# A nanobody against a Flavobacteriaceae GntR family transcriptional regulator

Target sequence: MVQKITLRDQVKNFLQDQMINGELSFGERISLPVLAKKLNVSVTPIREALTQLQHADIVEAIPNRGFFLPQPNIEKVSELYPIIANLEYLGVSESSYNKKDIDTLEKLFEKENSYNNPVDRIQSDIKFHQILLKNYKNDSLKNILYDLKLRVFIYEFYYMKDANLAKVSSDYHKNVIASIKNGNTLKAAELIKESWLTSIPFIQGYFKQKTS

Starting nanobody, numbered sequentially along the chain: QVQLQESGGGLVAAGGSLRLSCAASGNFEKILYMGWYRQAPGKERELVASITSVGNTIYADSVKGRFTISRDNAKNTVYLAMASLKPEDTAVYYCAAWVEQKSSKGPLFYTVKFYWGQGTQVTVSS

Modelled complex:
Amino acid sequence: MVQKITLRDQVKNFLQDQMINGELSFGERISLPVLAKKLNVSVTPIREALTQLQHADIVEAIPNRGFFLPQPNIEKVSELYPIIANLEYLGVSESSYNKKDIDTLEKLFEKENSYNNPVDRIQSDIKFHQILLKNYKNDSLKNILYDLKLRVFIYEFYYMKDANLAKVSSDYHKNVIASIKNGNTLKAAELIKESWLTSIPFIQGYFKQKTS
Amino acid sequence: QVQLQESGGGLVAAGGSLRLSCAASGNFEKILYMGWYRQAPGKERELVASITSVGNTIYADSVKGRFTISRDNAKNTVYLAMASLKPEDTAVYYCAAWVEQKSSKGPLFYTVKFYWGQGTQVTVSS
């Protein structure tokens, strides 16, 4: 029998979808009635799930105001992105890729070049990273990465709004594929780590201008 | 620590050309990004051009088609070829690098930081 995903996991997936579709952004209120309706449950278990996500720093609770996505915090970008970068380095460096995996990555990359909006771009990026890690056997690492990425998807949405920055991301993907094709998985892992670290100053610069 | 050494500035007539270079040295894991910024008197420092370790380039609109950035990863050196120079290009040009440094606290505490050169003056006479 297939294990059902928890309500907390269903709420995580819904929040991710809202963020990458541009329907939920920094500092916005999370609607418990909308969640309850979408997930076909009452509001009480939704509140319990959001409280668990608050303890995981994915959402914030404001007394008498409800649950919200956190405000932008450029110091958190400096903290979270290096962790994500190093965990993906580990996962990719210990992965193996066959010809079917490479063909899948190449097809995704070819479509990525035609995208001109942040929704398609971030969905493509998420899929690219999923394929890179699909054969990695440590589910604990993948679960940690998912939670960390959930805290940063909204920063990635703003990054992908800029066509120049989306091109930076695509060029890293191109070089990752090339490295895998040459049998150099360690270089591919280094490039993935570099991609995450290279994003930091661009994201911080964007939000520094908005807050000043 | 990382040190950035610029060279190639000077005085040139309008329509002329200059080539700036910047070499990075010191203790680092990886130089992720290198670029050129400029600051005219009384103005804020602005990006001119940047280049990533995989060769992706970004240019300010005001210099597109006239300036070309390139990078030699083996030498940790960035170049800015400036052509068709205009008096409004007059500024102090700064090399900058986004650098991954090894952290003394362990691998999950890696530090990434901007480093700046001392600057080189470019003056374009009308």

Every structure and outcome here is computed, and none is measured.

## CDR contacts with the target helices

Problem: Can a variant with binder valine 54 to leucine and tryptophan 98 to isoleucine out-bind the starting design?

Solution: No, it is predicted to fall far short. Originally, Val54 in CDR2 rests against target Asp171, Tyr172 and Asn175, while Trp98 in CDR3 touches target Ile200 and Pro201 and hydrogen-bonds to the Leu197 backbone. The variant cannot be placed reliably, and neither mutation can be blamed alone. The starting design remains the parent, the best design so far.

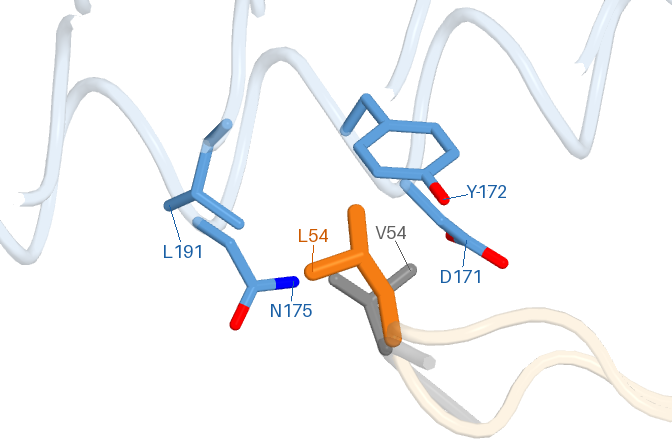
Valine 54 to leucine, overlaid on the parent's pose, with the old side chain gray, the new one orange and target Asp171, Tyr172, Asn175 and Leu191 blue. Each close-up shows one of several predicted models, with close polar atoms joined by dashes; the text follows the consensus of the predictions, so the two can differ.

Problem: How would binding shift if the binder took on tyrosine 33 to aspartate?

Solution: It is predicted to weaken greatly. Tyr33 in CDR1 lies against target Phe202, whereas the variant has no dependable binding geometry. A short, charged side chain is probably a poor partner for that nonpolar ring.

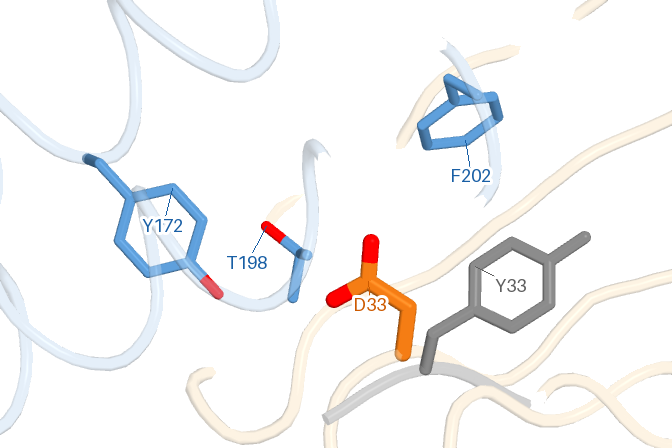
Tyrosine 33 to aspartate, with target Tyr172, Thr198 and Phe202.

Problem: Should binder tyrosine 33 to isoleucine with valine 54 to isoleucine be considered a gain-of-binding variant?

Solution: Yes, the predicted gain is large, and it becomes the parent. Ile33 keeps target Phe202 and also reaches Thr198 and Pro201, suggesting that a branched hydrocarbon fits this patch. Ile54 retains target Asp171 and Tyr172 but leaves Asn175. The gain comes although binder Trp98 loses target Leu197 and Ile200, and binder Phe114 loses Pro201. Neither mutation can take sole credit.

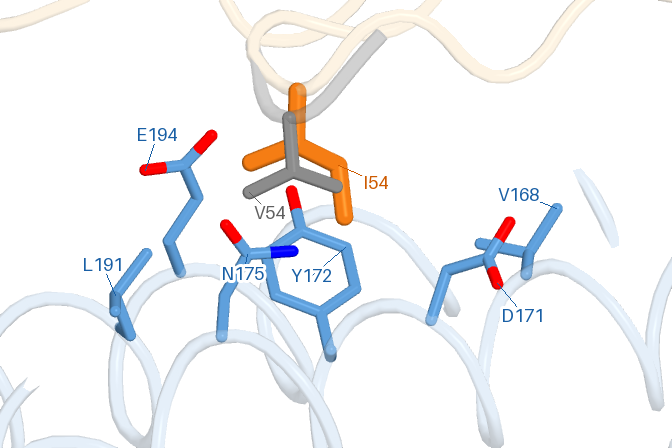
Valine 54 to isoleucine, with target Asp171, Tyr172, Asn175 and their neighbors.

Problem: What does binder leucine 32 to glutamine do to binding?

Solution: It sharply weakens predicted binding. Like leucine, Gln32 in CDR1 touches target Leu197, and it adds a hydrogen bond to Thr198, so the contacts do not explain the loss. Perhaps that bond fails to repay the cost of stripping water from the amide.

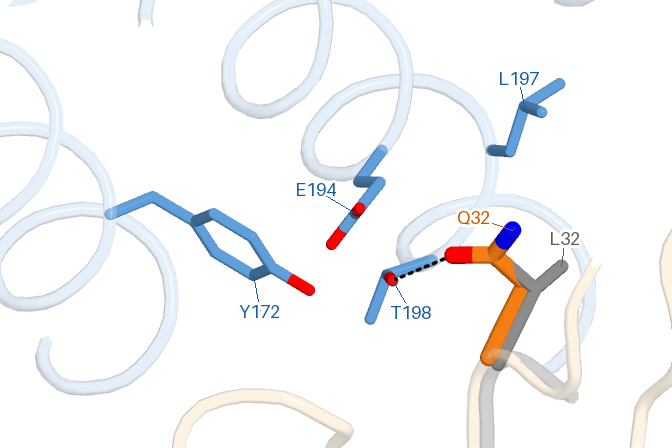
Leucine 32 to glutamine, with target Glu194, Leu197 and Thr198.

Problem: Does binder isoleucine 58 to asparagine with tryptophan 98 to phenylalanine strengthen or weaken the complex?

Solution: It is predicted to do neither, and the parent stays. Position 58 in CDR2 gives up target Asn164 and Phe202. Meanwhile, Phe98 keeps target Pro201 and adds Ile200, and binder Phe114 returns to Pro201. The losses and gains may cancel, or both may be minor.

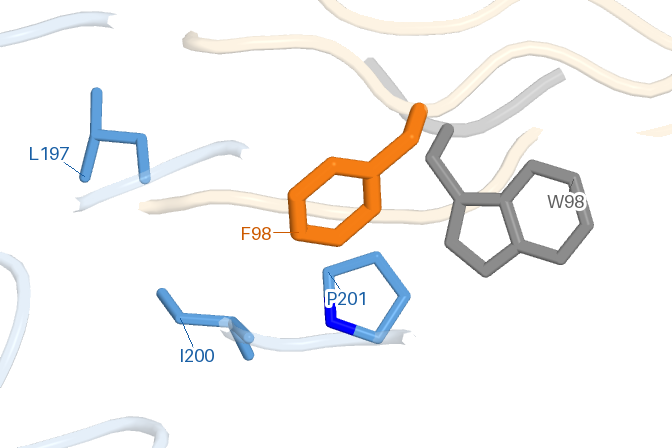
Tryptophan 98 to phenylalanine, with target Leu197, Ile200 and Pro201.

Problem: Can the binder variant asparagine 56 to threonine out-bind the parent?

Solution: Yes, it is predicted to, and the mutation is carried forward. Thr56 in CDR2 preserves asparagine's contacts with target Val168 and Asp171, including a hydrogen bond to Asp171, and also meets Lys167. Threonine plausibly suits this mixed surface because it offers a methyl group for packing beside a hydroxyl for bonding.

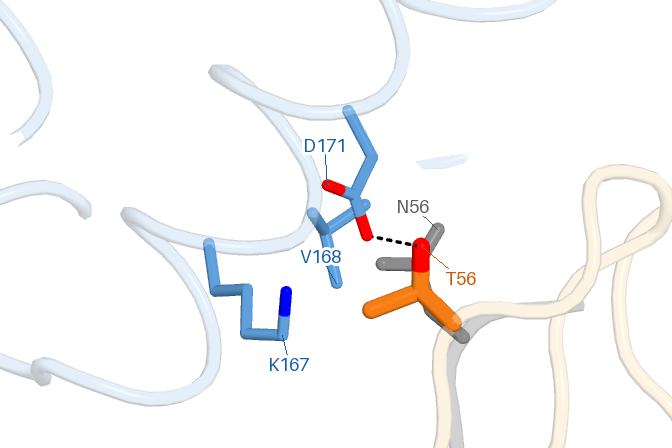
Asparagine 56 to threonine, with target Lys167, Val168 and Asp171.

## The rim and center of the interface

Problem: How would binding shift if the binder took on lysine 102 to threonine?

Solution: No shift is predicted, and the mutation is not kept. Neither side chain at this CDR3 position stays in contact with the target, which probably explains why removing the charge matters so little.

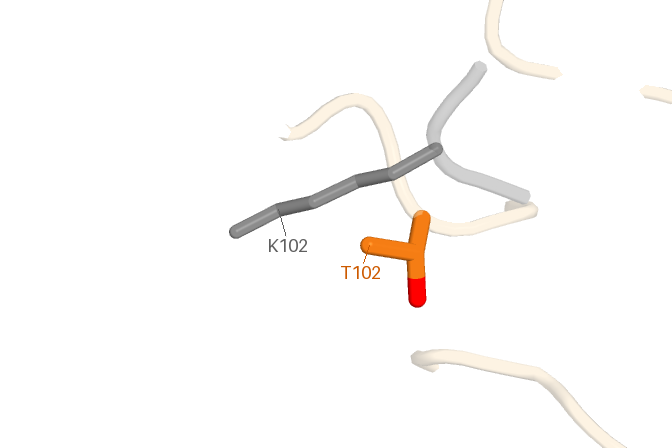
Lysine 102 to threonine, with no target residue near enough to draw.

Problem: Should binder lysine 30 to histidine with isoleucine 54 to tryptophan count as a gain-of-binding variant?

Solution: No, the computed loss is large. In the parent, Lys30 in CDR1 forms a salt bridge with target Glu194, despite the nearby positive charge of Lys187, and binder Ile54 sits against target Asp171 and Tyr172. No trustworthy placement emerges for the variant. Mostly neutral histidine could forfeit the bridge and tryptophan could crowd the site, but their effects are not separated.

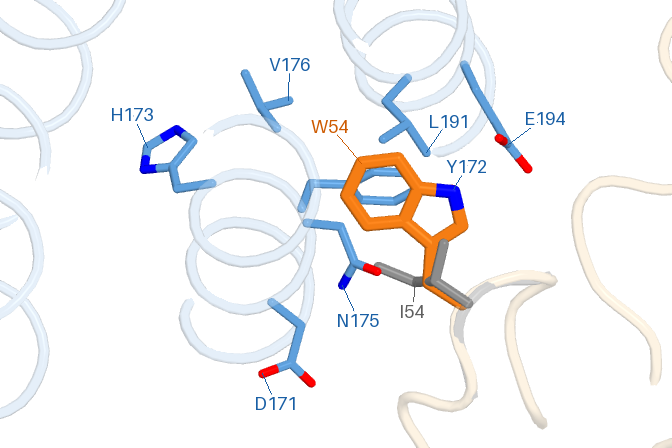
Isoleucine 54 to tryptophan, overlaid on the parent's pose, with target Asp171, Tyr172, Asn175 and their neighbors.

Problem: What does binder leucine 32 to phenylalanine with isoleucine 58 to histidine do to binding?

Solution: It weakens modelled binding. Phe32 touches target Glu194 and Leu197, as leucine does in the current parent. His58 stays against target Asn164 and hydrogen-bonds to it, but leaves Phe202. Elsewhere, binder Trp98 regains target Ile200 and its bond to the Leu197 backbone, while binder Glu100 slips off Leu197. Lost nonpolar packing may contribute, although the Asn58 variant also loses Phe202 and ties, so the cause is uncertain.

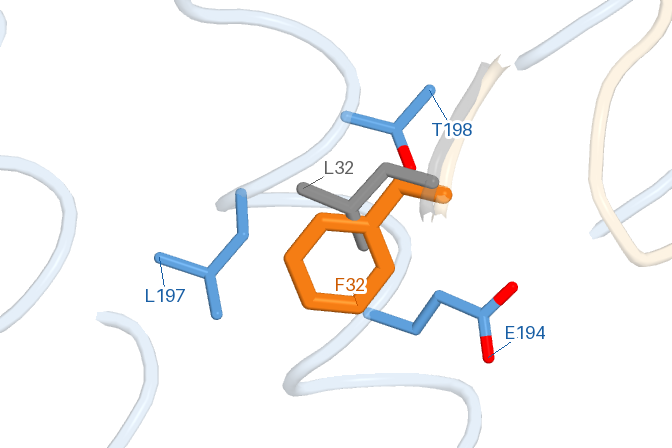
Leucine 32 to phenylalanine, with target Glu194, Leu197 and Thr198.

Problem: Does binder leucine 32 to valine with tyrosine 110 to phenylalanine strengthen or weaken the complex?

Solution: It is predicted to weaken it. Val32 keeps target Glu194 but trades Leu197 for Thr198. Phe110 in CDR3 keeps target Lys193 and adds Asn86 and Leu197, while target Val168 passes from binder Thr52 to Ile58. Valine may be too short to replace leucine, though either mutation could be responsible.

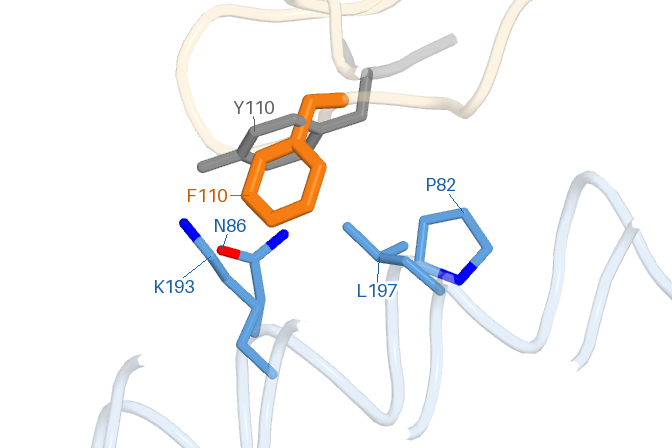
Tyrosine 110 to phenylalanine, with target Pro82, Asn86, Lys193 and Leu197.

## The surfaces around target Tyr172 and Lys193

Problem: Can the binder variant isoleucine 54 to serine out-bind the parent?

Solution: No, its predicted binding falls far short. Isoleucine nestles against target Asp171 and Tyr172, whereas serine only grazes Tyr172, Asn175 and Glu194. A small polar side chain probably leaves the site underfilled and the tyrosine ring poorly covered.

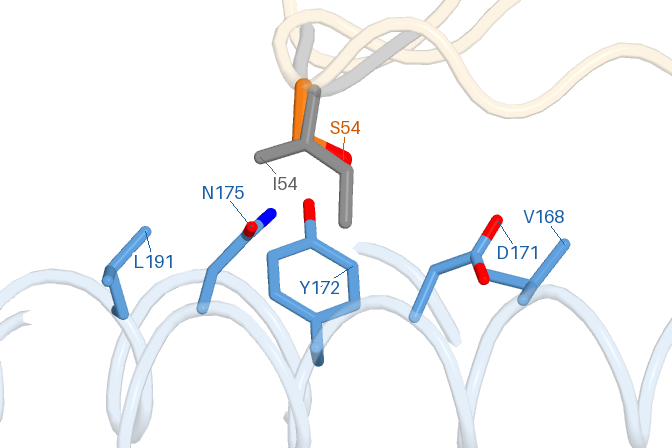
Isoleucine 54 to serine, with target Asp171, Tyr172 and Asn175.

Problem: How would binding shift if the binder took on tyrosine 110 to threonine?

Solution: It is expected to strengthen, and this variant becomes the parent. Tyrosine leans on target Lys193, while threonine merely brushes Pro82, Asn86 and Leu197. However, the backbone of binder Pro107 gains a hydrogen bond to target Asn86, and binder Val112 reaches target Pro201. The benefit seems indirect: removing the ring may let CDR3 settle closer.

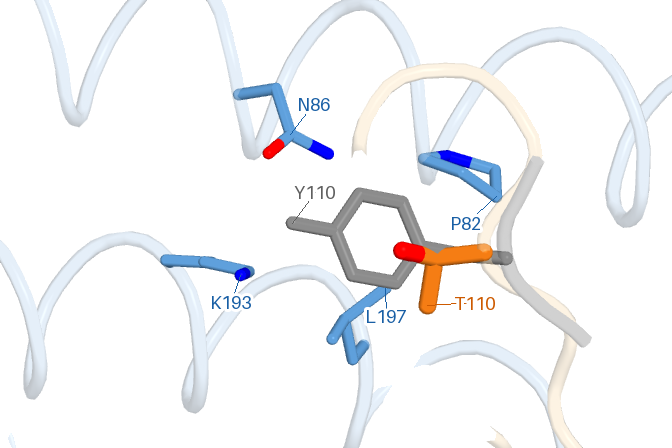
Tyrosine 110 to threonine, with target Pro82, Asn86, Lys193 and Leu197.

Problem: Should binder isoleucine 54 to phenylalanine be considered a gain-of-binding variant?

Solution: No, it suffers a large predicted loss. Phe54 keeps target Tyr172 but exchanges Asp171 for Asn175 and Leu191, and binder Val112 moves from target Pro201 to Ile200. That distant change suggests the ring nudges the whole binder. Together with the serine result, it implies that size and shape matter here alongside nonpolar character.

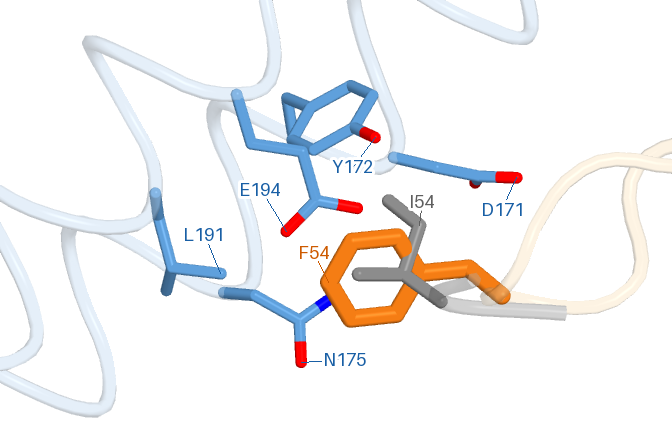
Isoleucine 54 to phenylalanine, with target Asp171, Tyr172, Asn175 and Leu191.

Problem: What does binder glutamate 100 to serine do to binding?

Solution: Nothing notable; predicted binding holds steady and the parent stays. Glu100 in CDR3 forms a salt bridge with target Lys193 and lies against Leu197, which serine only skims. Binder Glu29 takes over the bridge to Lys193, possibly making up for the loss.

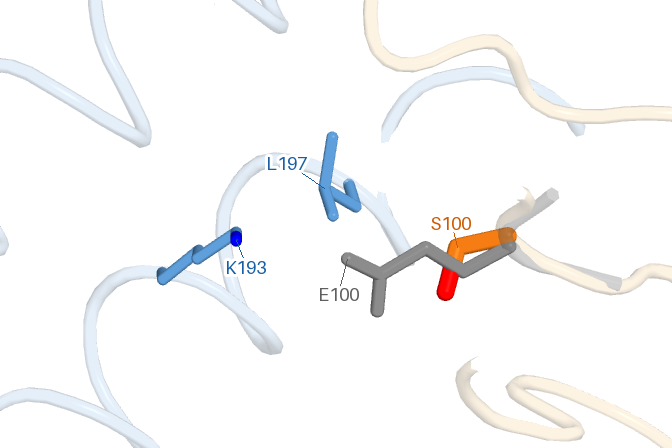
Glutamate 100 to serine, with target Lys193 and Leu197.

## The patch at target Pro201 and Phe202

Problem: Does binder tryptophan 98 to aspartate strengthen or weaken the complex?

Solution: Neither, by prediction, so tryptophan is retained. Both side chains touch target Pro201. Tolerance of such a drastic change in size and charge suggests that the indole ring contributes little in this parent.

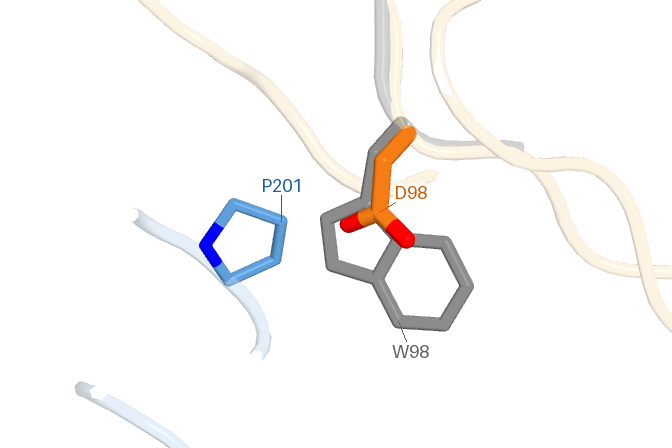
Tryptophan 98 to aspartate, with target Pro201.

Problem: Can the binder variant threonine 52 to isoleucine out-bind the parent?

Solution: No, it is predicted to tie and is not kept. Thr52 in CDR2 touches target Val168, and isoleucine additionally reaches Tyr172, Thr198 and Phe202. The contacts do not explain why this broader packing brings no benefit.

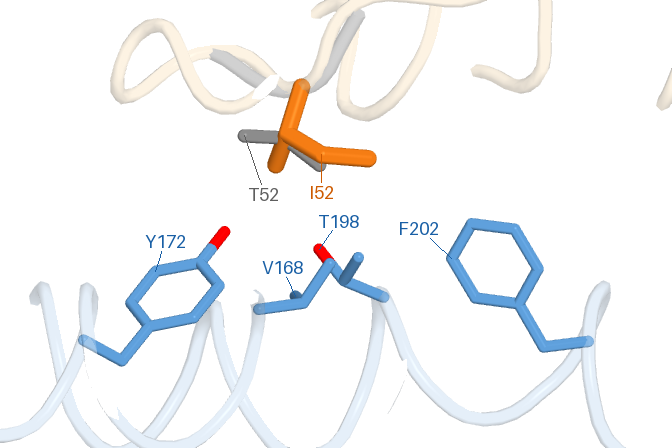
Threonine 52 to isoleucine, with target Val168, Tyr172, Thr198 and Phe202.

## The whole interface

The best design carries tyrosine 33 to isoleucine, valine 54 to isoleucine, asparagine 56 to threonine and tyrosine 110 to threonine. Its interface is confidently modelled, and it is predicted to bind far better than the starting nanobody.

Final sequence: QVQLQESGGGLVAAGGSLRLSCAASGNFEKILIMGWYRQAPGKERELVASITSIGTTIYADSVKGRFTISRDNAKNTVYLAMASLKPEDTAVYYCAAWVEQKSSKGPLFTTVKFYWGQGTQVTVSS

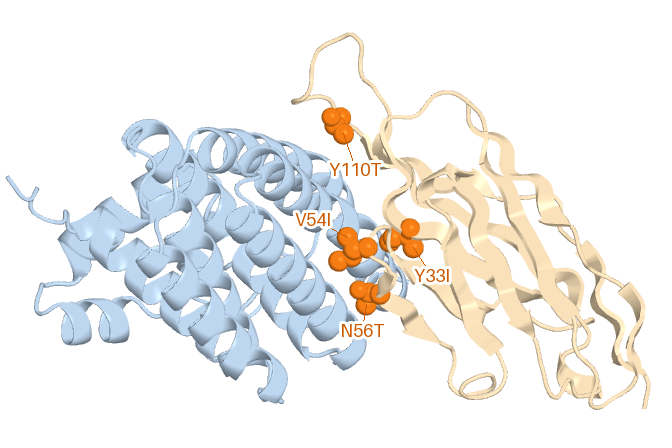
The final complex, with the target pale blue, the binder pale orange and side chains that differ from the start as orange spheres.

The predictions favor medium-sized aliphatic side chains at the heart of the interface: binder Leu32 against target Leu197, Ile33 against Thr198, Pro201 and Phe202, and Ile54 against Asp171 and Tyr172. Around these, they favor threonine at binder position 56, which both packs and hydrogen-bonds to target Asp171, and threonine over tyrosine at 110, which may help CDR3 approach target Asn86.

The favored design also keeps binder Lys30 and Ser53 bonded to target Glu194, and binder Ile58 against target Asn164 and Phe202, although their individual worth is not isolated. Binder positions 52, 98, 100 and 102 each tolerate the single mutation tried.

The predictions argue against aspartate at binder position 33, glutamine at 32, and either a small polar or a bulky aromatic side chain at 54. They also caution that an added hydrogen bond or wider contact does not by itself make a better design.